# Editing a minibinder against an ASCH domain-containing protein

The target is an ASCH domain-containing protein from Bacillota.

Target sequence: MMKHEMKLNNGPFKNIKNGTKTIELRLNDEKRQLLKIKDLIEFTNRETLEQLLVEIENLYHYPSFEELYKHFDKVAMGYKEDEGADPKDMEEYYSKEEQEKYGVLGIEIKKVR

Starting binder: VSARSRRLRREFARYFRENARDRIPAADFPRKARIGAANLDAALKKLPRSSTPAEIEAAFEEVVEDVLDNDVGFFR

Folding the sequences together gives this model.
């Protein structure tokens, strides 16, 4: 069991804290490839510095966010009910080329405390 | 936006070029730099006016490390 340190913007941080977001979306780059089921993630809110500890319940691998978005409820991924969920939103952070190179990761999490 | 904030953003842009450019594929550099600048805005809000040059550089380094580690902010 390892503890990983990662950062979140305030919006997704709050949604994990209140329990509506259970799936975190990341590139499956070299550092994310170290994640394992039952490892801990300590999230730091980039804006407030508040911290939140979660346990990895599952890891889901896909070739792209276009494919990943087909498998999860948009609210679980952090969208509001009245928003359109578009996998192209992720391209501002992770290019199509990066997604093709590494794959993408859905990280299912549960608060520890 | 304050004059201090504008100066620190220019200093960060220079810092990013000097410390990260050779570690990022050229095609990705503008996007990665934009992400770093956006993440810096959050850090600047917490950086006291009394911060030393070393403390400012440490904040810059942390933002750069996050970008290089793909620990970057998706808004959802």
């Amino acid at each position: 069991m390892m503890k990983h340190e990662m950062k979140l913007n305030n919006g997704p941080f709050k949604n994990i804290k209140n329990g509506t977001k259970t799936i975190e979306l990341r590139l499956n780059d070299e550092k994310r490839q170290l994640l394992k089921i039952k490892d801990l993630i300590e999230f730091t809110n980039r804006e407030t510095l508040e911290q939140l500890l979660v346990e990895i319940e599952n890891l889901y691998h896909y070739p792209s966010f276009e494919e990943l978005y087909k498998h999860f409820d948009k609210v679980a991924m952090g969208y509001k009910e009245d928003e359109g969920a578009d996998p192209k939103d992720m391209e501002e952070y992770y290019s199509k080329e990066e997604q093709e190179k590494y794959g993408v990761l859905g990280i299912e999490i549960k608060k520890v405390r | 936006v304050s004059a201090r904030s504008r100066r620190l953003r220019r200093e960060f842009a220079r810092y990013f070029r000097e410390n990260a450019r050779d570690r990022i594929p050229a095609a990705d550099f503008p996007r990665k730099a934009r992400i770093g600048a956006a993440n810096l805005d959050a850090a600047l809000k917490k950086l006291p006016r009394s911060s030393t040059p070393a403390e400012i550089e440490a904040a810059f380094e942390e933002v750069v490390e996050d970008v290089l580690d793909n620990d970057v902010g998706f808004f959802r």

All structures and binding effects here are computed predictions, not measurements.

## Trial 1

Q: Does D69S/G73L improve predicted binding over its parent, the starting binder?

A: No, it is a large regression. In helix 3, Ser69 loses the salt bridge to target Lys31. In the binder's C-terminal loop, Leu73 meets target Asn9 and Tyr94 but gives up glycine's backbone hydrogen bond to Tyr93. Lost charge, added bulk or both may be responsible.

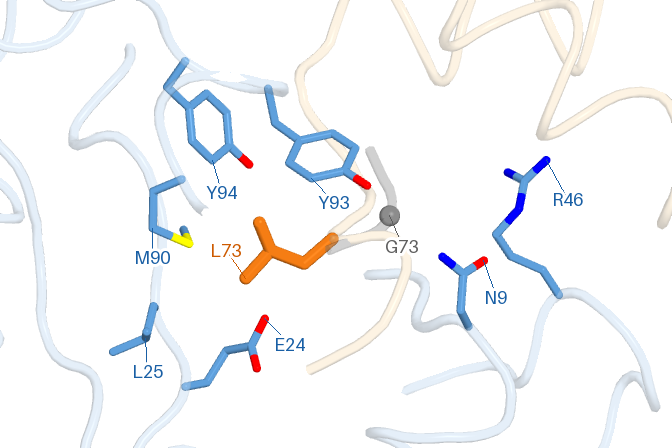
G73L near target Asn9, Tyr93 and Tyr94, with the old side chain gray, the new orange and target residues blue. In every panel, a dashed line is a polar contact in that particular model; a bond that most other predictions lack is treated as absent in the text.

## Trial 2

Q: How does N39L/V72Y affect modelled affinity?

A: It increases, and this design becomes the parent. Leu39, in helix 2, rests against target Arg46 as asparagine did. In the loop, Val72 touched target Tyr94, while Tyr72 also reaches Tyr93. Broader aromatic packing plausibly helps, though this trial cannot separate the edits.

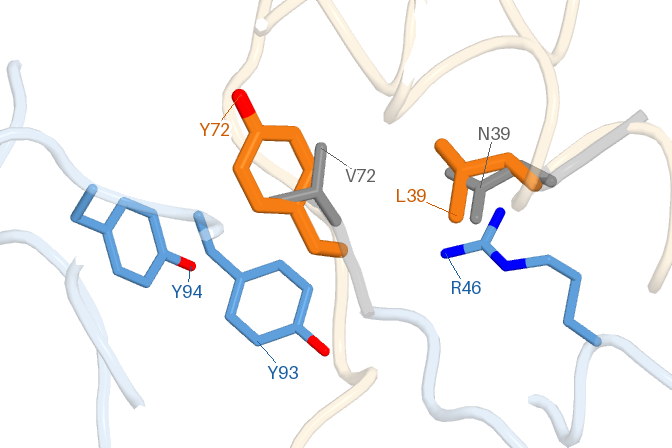
V72Y and N39L with target Arg46, Tyr93 and Tyr94.

## Trial 3

Q: Is R31I/R76I predicted to help, hurt or be neutral?

A: It hurts. Ile31, in helix 2, touches target Tyr93 but loses the hydrogen bond to its backbone and the salt bridge to Glu98. Terminal Ile76 stays against target Gly78 and Tyr79 without bridging to Glu83. These acidic sites appear to prefer positive partners.

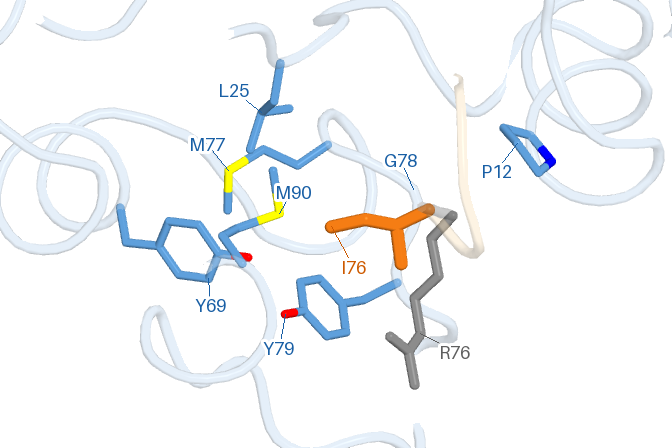
R76I near target Met77, Gly78 and Tyr79.

## Trial 4

Q: In which direction does A42V/Y72V shift predicted affinity?

A: Downward. Val42, in helix 2, meets target Arg46 and Glu47 just as alanine did. Val72 keeps target Tyr93 but loses Tyr94. This supports a role for the binder's aromatic ring, although crowding by Val42 could also contribute.

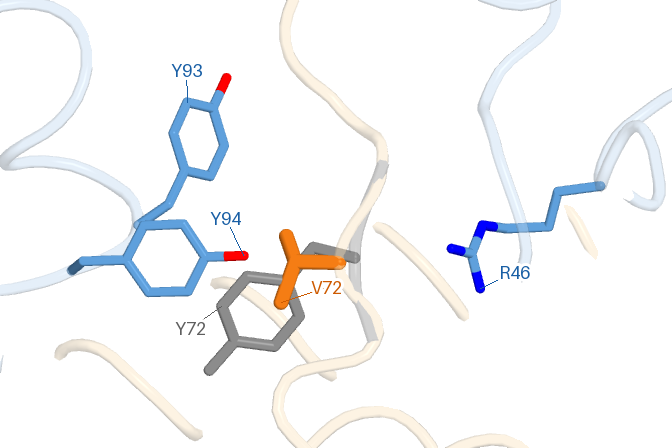
Y72V beside target Arg46, Tyr93 and Tyr94.

## Trial 5

Q: Is modelled binding tighter or looser after K46R/F75R?

A: Tighter, and both edits carry forward. In helix 2, binder Arg46 keeps lysine's contact with target Leu49, adds Glu47 and hydrogen-bonds to the backbone of target Arg46. In the loop, Arg75 trades packing against target Tyr93 for a backbone hydrogen bond to it and a salt bridge to Glu92. Either arginine's polar contacts could explain the gain.

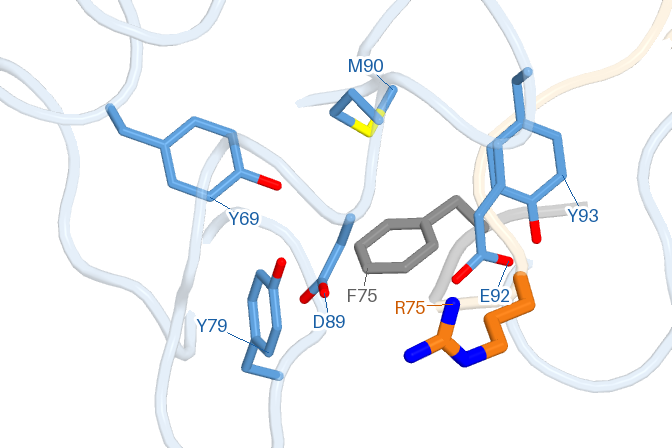
F75R near target Asp89, Glu92 and Tyr93.

## Trial 6

Q: Does K32Y/R46F represent an improvement in predicted binding?

A: No, a regression. Tyr32, in helix 2, replaces the salt bridge to target Glu98 with a hydrogen bond and packing. Binder Phe46 lies along target Glu47, Thr48 and Leu49 but cannot supply arginine's hydrogen bond. Both edits remove positive charge near a glutamate, which the rings apparently fail to repay.

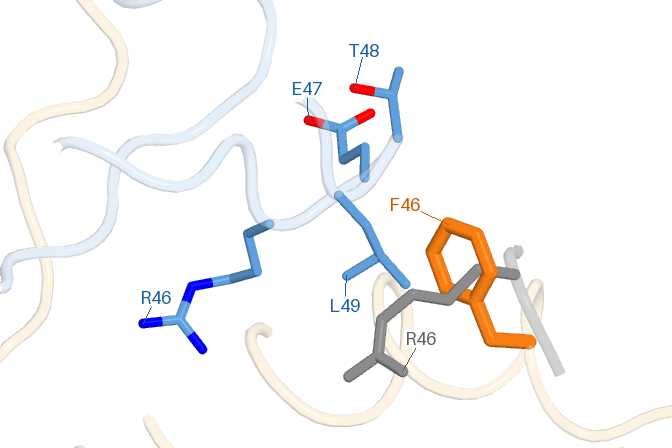
Binder R46F with target Arg46, Glu47, Thr48 and Leu49.

## Trial 7

Q: What does L39S/F74A do to computed affinity?

A: Affinity decreases. Ser39 adds a hydrogen bond to target Arg46. In the loop, Ala74 keeps target Met90 and Tyr93 but no longer reaches Tyr79 or Asp89. New backbone hydrogen bonds to target Asn9 appear, yet the loss of hydrophobic bulk probably matters more.

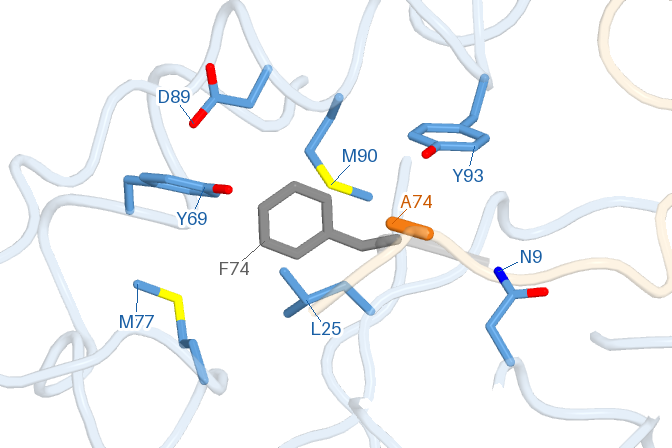
F74A among target Asn9, Asp89, Met90 and Tyr93.

## Trial 8

Q: How does K32H/L39M rate for predicted binding: helps, hurts or neutral?

A: It hurts greatly. His32, likely uncharged, only grazes target Glu98, where lysine formed a salt bridge. Met39 preserves leucine's contact with target Arg46. As in trial 6, the lost bridge is a suspect, but neither trial isolates it.

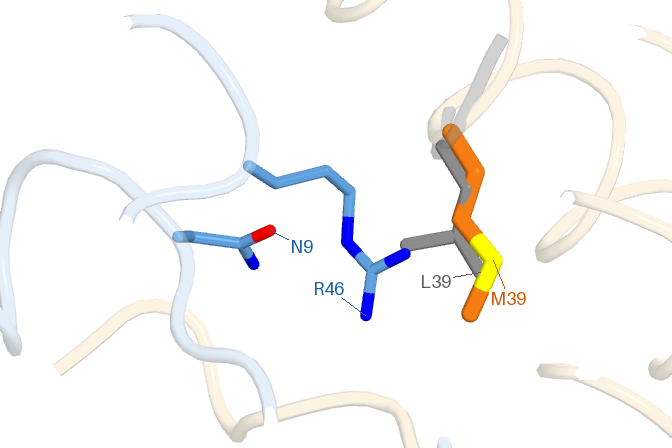
L39M near target Asn9 and Arg46.

## Trial 9

Q: Which way is affinity expected to move with D66G/Y72N?

A: Sharply downward. Gly66 abandons the salt bridges to target Lys7 and Arg46, and may also destabilize helix 3. Asn72 still touches target Tyr93 and Tyr94 but loses the hydrogen bond to the Tyr93 backbone. Either loss could be costly.

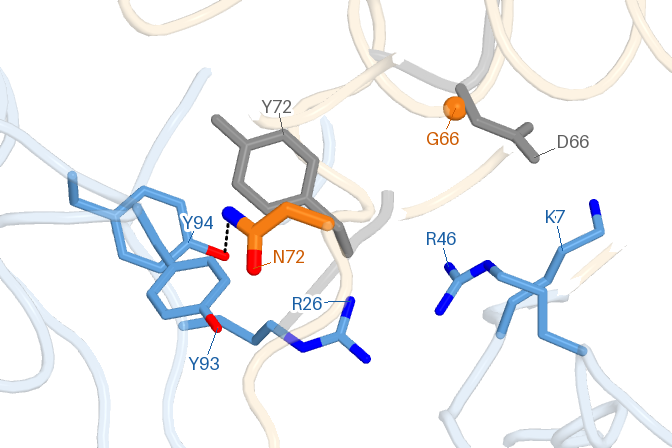
Y72N and D66G with target Lys7, Arg46, Tyr93 and Tyr94.

## Trial 10

Q: Tighter or looser predicted binding after N70R/G73E?

A: Neither, really, so the parent stays. In the loop, Arg70 replaces a hydrogen bond to target Asp29 with salt bridges to Asp29 and Glu98. Where glycine made little contact, Glu73 hydrogen-bonds to target Asn9 and bridges to target Arg26 and Arg46. The cost of burying charges may cancel these gains.

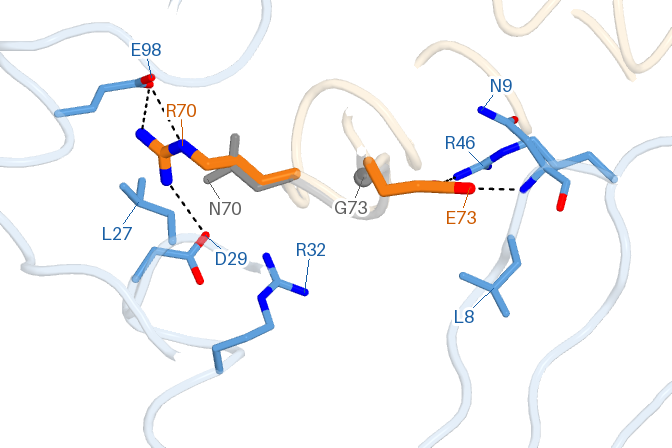
N70R and G73E near target Asn9, Asp29, Arg46 and Glu98.

## Trial 11

Q: Is L39F/E62N an improvement in modelled binding?

A: No, a step back. Phe39 sits against target Arg46 like leucine, finding no new partner. In helix 3, Asn62 loses the salt bridge to target Lys7. Binder Tyr72 and Arg75 also lose hydrogen bonds to target Tyr93, so the cost may be spread out.

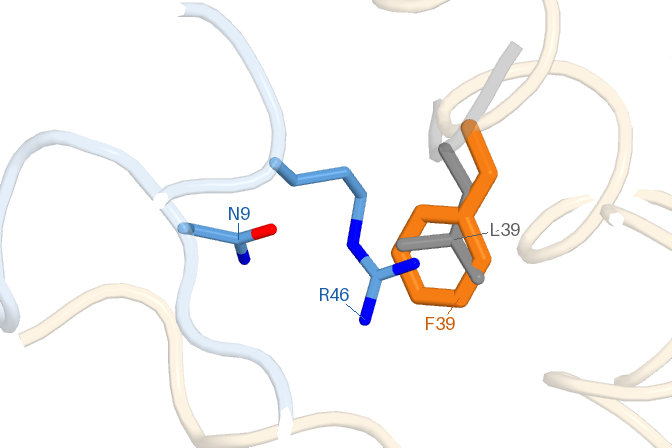
L39F beside target Asn9 and Arg46.

## Trial 12

Q: What effect does A38E have on predicted affinity?

A: None discernible, and the edit is not kept. Ala38, in helix 2, had no lasting contact, whereas Glu38 hydrogen-bonds to target Tyr93. Binder Arg75 meanwhile loses its backbone bond to that tyrosine, perhaps making this an even exchange.

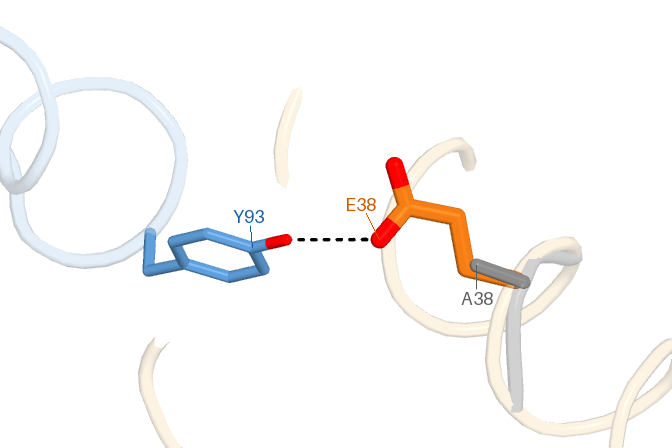
A38E with target Tyr93.

## Trial 13

Q: Does A43V help predicted binding, hurt it or leave it alone?

A: It helps, and Val43 joins the parent. In helix 2, alanine only brushed target Arg46, while valine settles against it with no other contacts changing. The extra methyl groups probably fill a small gap beside the arginine.

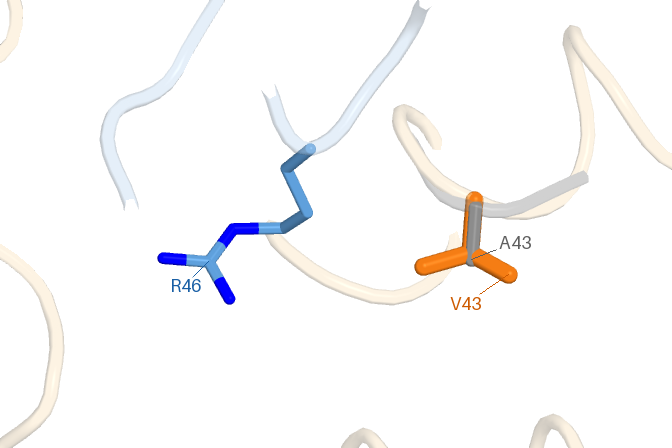
A43V with target Arg46.

## Trial 14

Q: In which direction does G73V move computed affinity?

A: Downward. Val73 gains packing against target Leu8 and Asn9, while binder Arg76 loses its backbone hydrogen bond to target Asn15. A branched, nonpolar side chain may strain the loop or suit its charged surroundings poorly. Size alone is an unlikely explanation, since glutamate was tolerated alongside N70R.

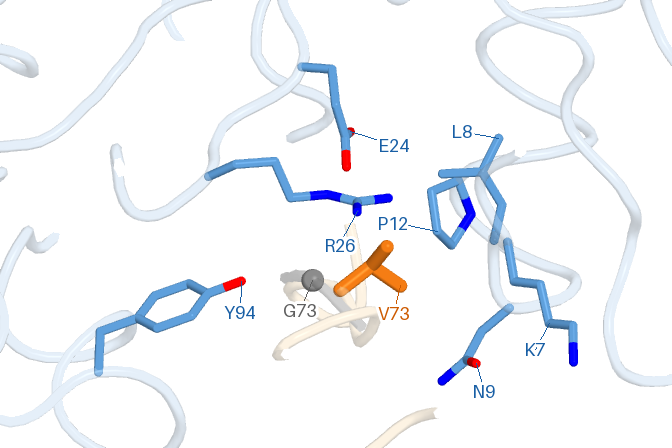
G73V among target Leu8, Asn9, Glu24 and Arg26.

## Trial 15

Q: Is binding expected to be tighter or looser with D28E?

A: Neither, and the parent stands. In helix 2, Asp28 sat near the like charge of target Glu98. The longer Glu28 hydrogen-bonds to target Ser95 and touches Glu98 but also approaches Glu97, so repulsion may offset the new contacts.

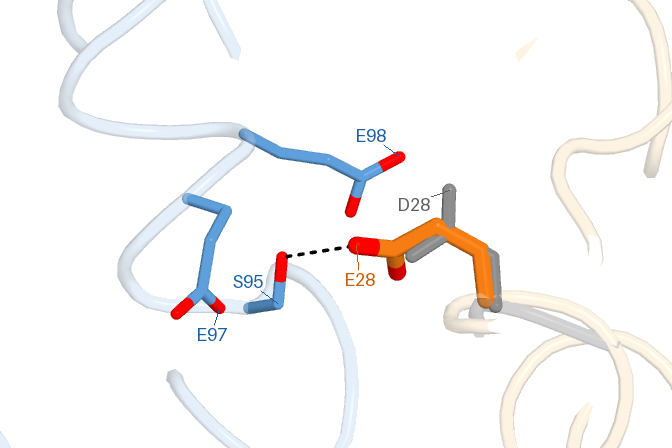
D28E near target Ser95, Glu97 and Glu98.

## Trial 16

Q: Does L39D/G73Y improve predicted binding?

A: No, it is a large regression. Asp39 adds a salt bridge to target Arg46, while Tyr73 makes only glancing contact despite its size. Binder Arg75 and Arg76 lose backbone hydrogen bonds to target Tyr93 and Asn15, respectively. The ring may displace the loop, though losing leucine could matter too.

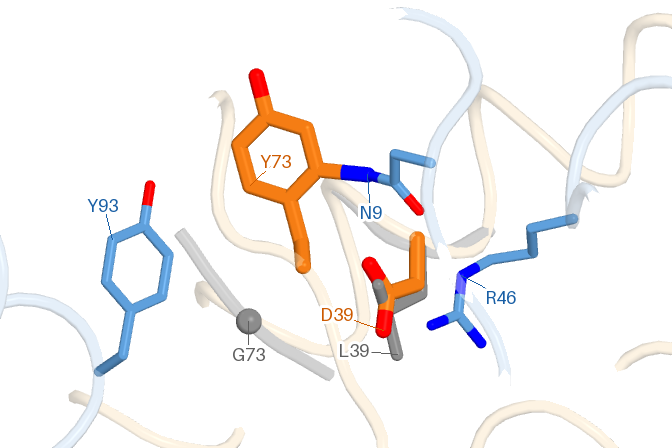
G73Y and L39D near target Asn9, Arg46 and Tyr93, with the old binder overlaid on the new pose.

## What this target wants

The best design comes from trial 13 and carries N39L/A43V/K46R/V72Y/F75R. It is predicted to bind far better than the start, with a confidently modelled interface.

Final binder: VSARSRRLRREFARYFRENARDRIPAADFPRKARIGAALLDAVLKRLPRSSTPAEIEAAFEEVVEDVLDNDYGFRR

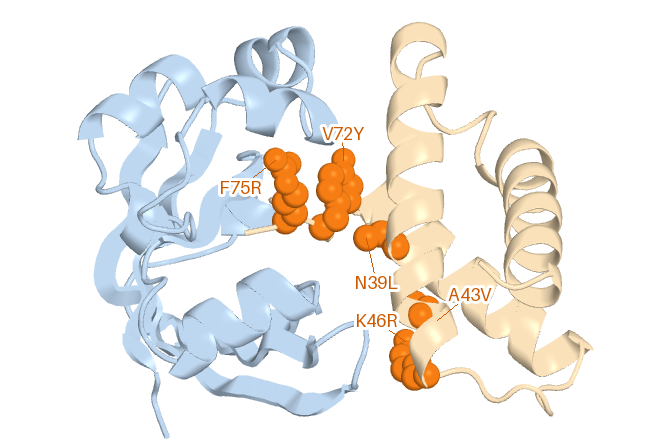
The final complex, with the target pale blue, the binder pale orange and side chains that differ from the start as orange spheres.

The predictions favor matching charges. Binder Arg31 and Lys32 pair with target Glu98, and binder Lys45, Arg75 and Arg76 with target Glu47, Glu92 and Glu83, respectively. Binder Arg46 adds a hydrogen bond to the target backbone. The binder's acidic Glu62, Asp66, Asp69 and Asp71 face target Lys7, Arg26, Lys31 and Arg46.

They also favor aliphatic Leu39 and Val43 against target Arg46, and aromatic Tyr72 and Phe74 around target Tyr93. Of the retained edits, only A43V is tested alone, so credit for the others is shared.

The changes to avoid are removing established salt bridges, shrinking Tyr72 or Phe74, and replacing binder Gly73 with a hydrophobic or aromatic residue. Extra polar contacts from binder positions 28, 38, 70 and 73 bring no predicted gain in the variants tried.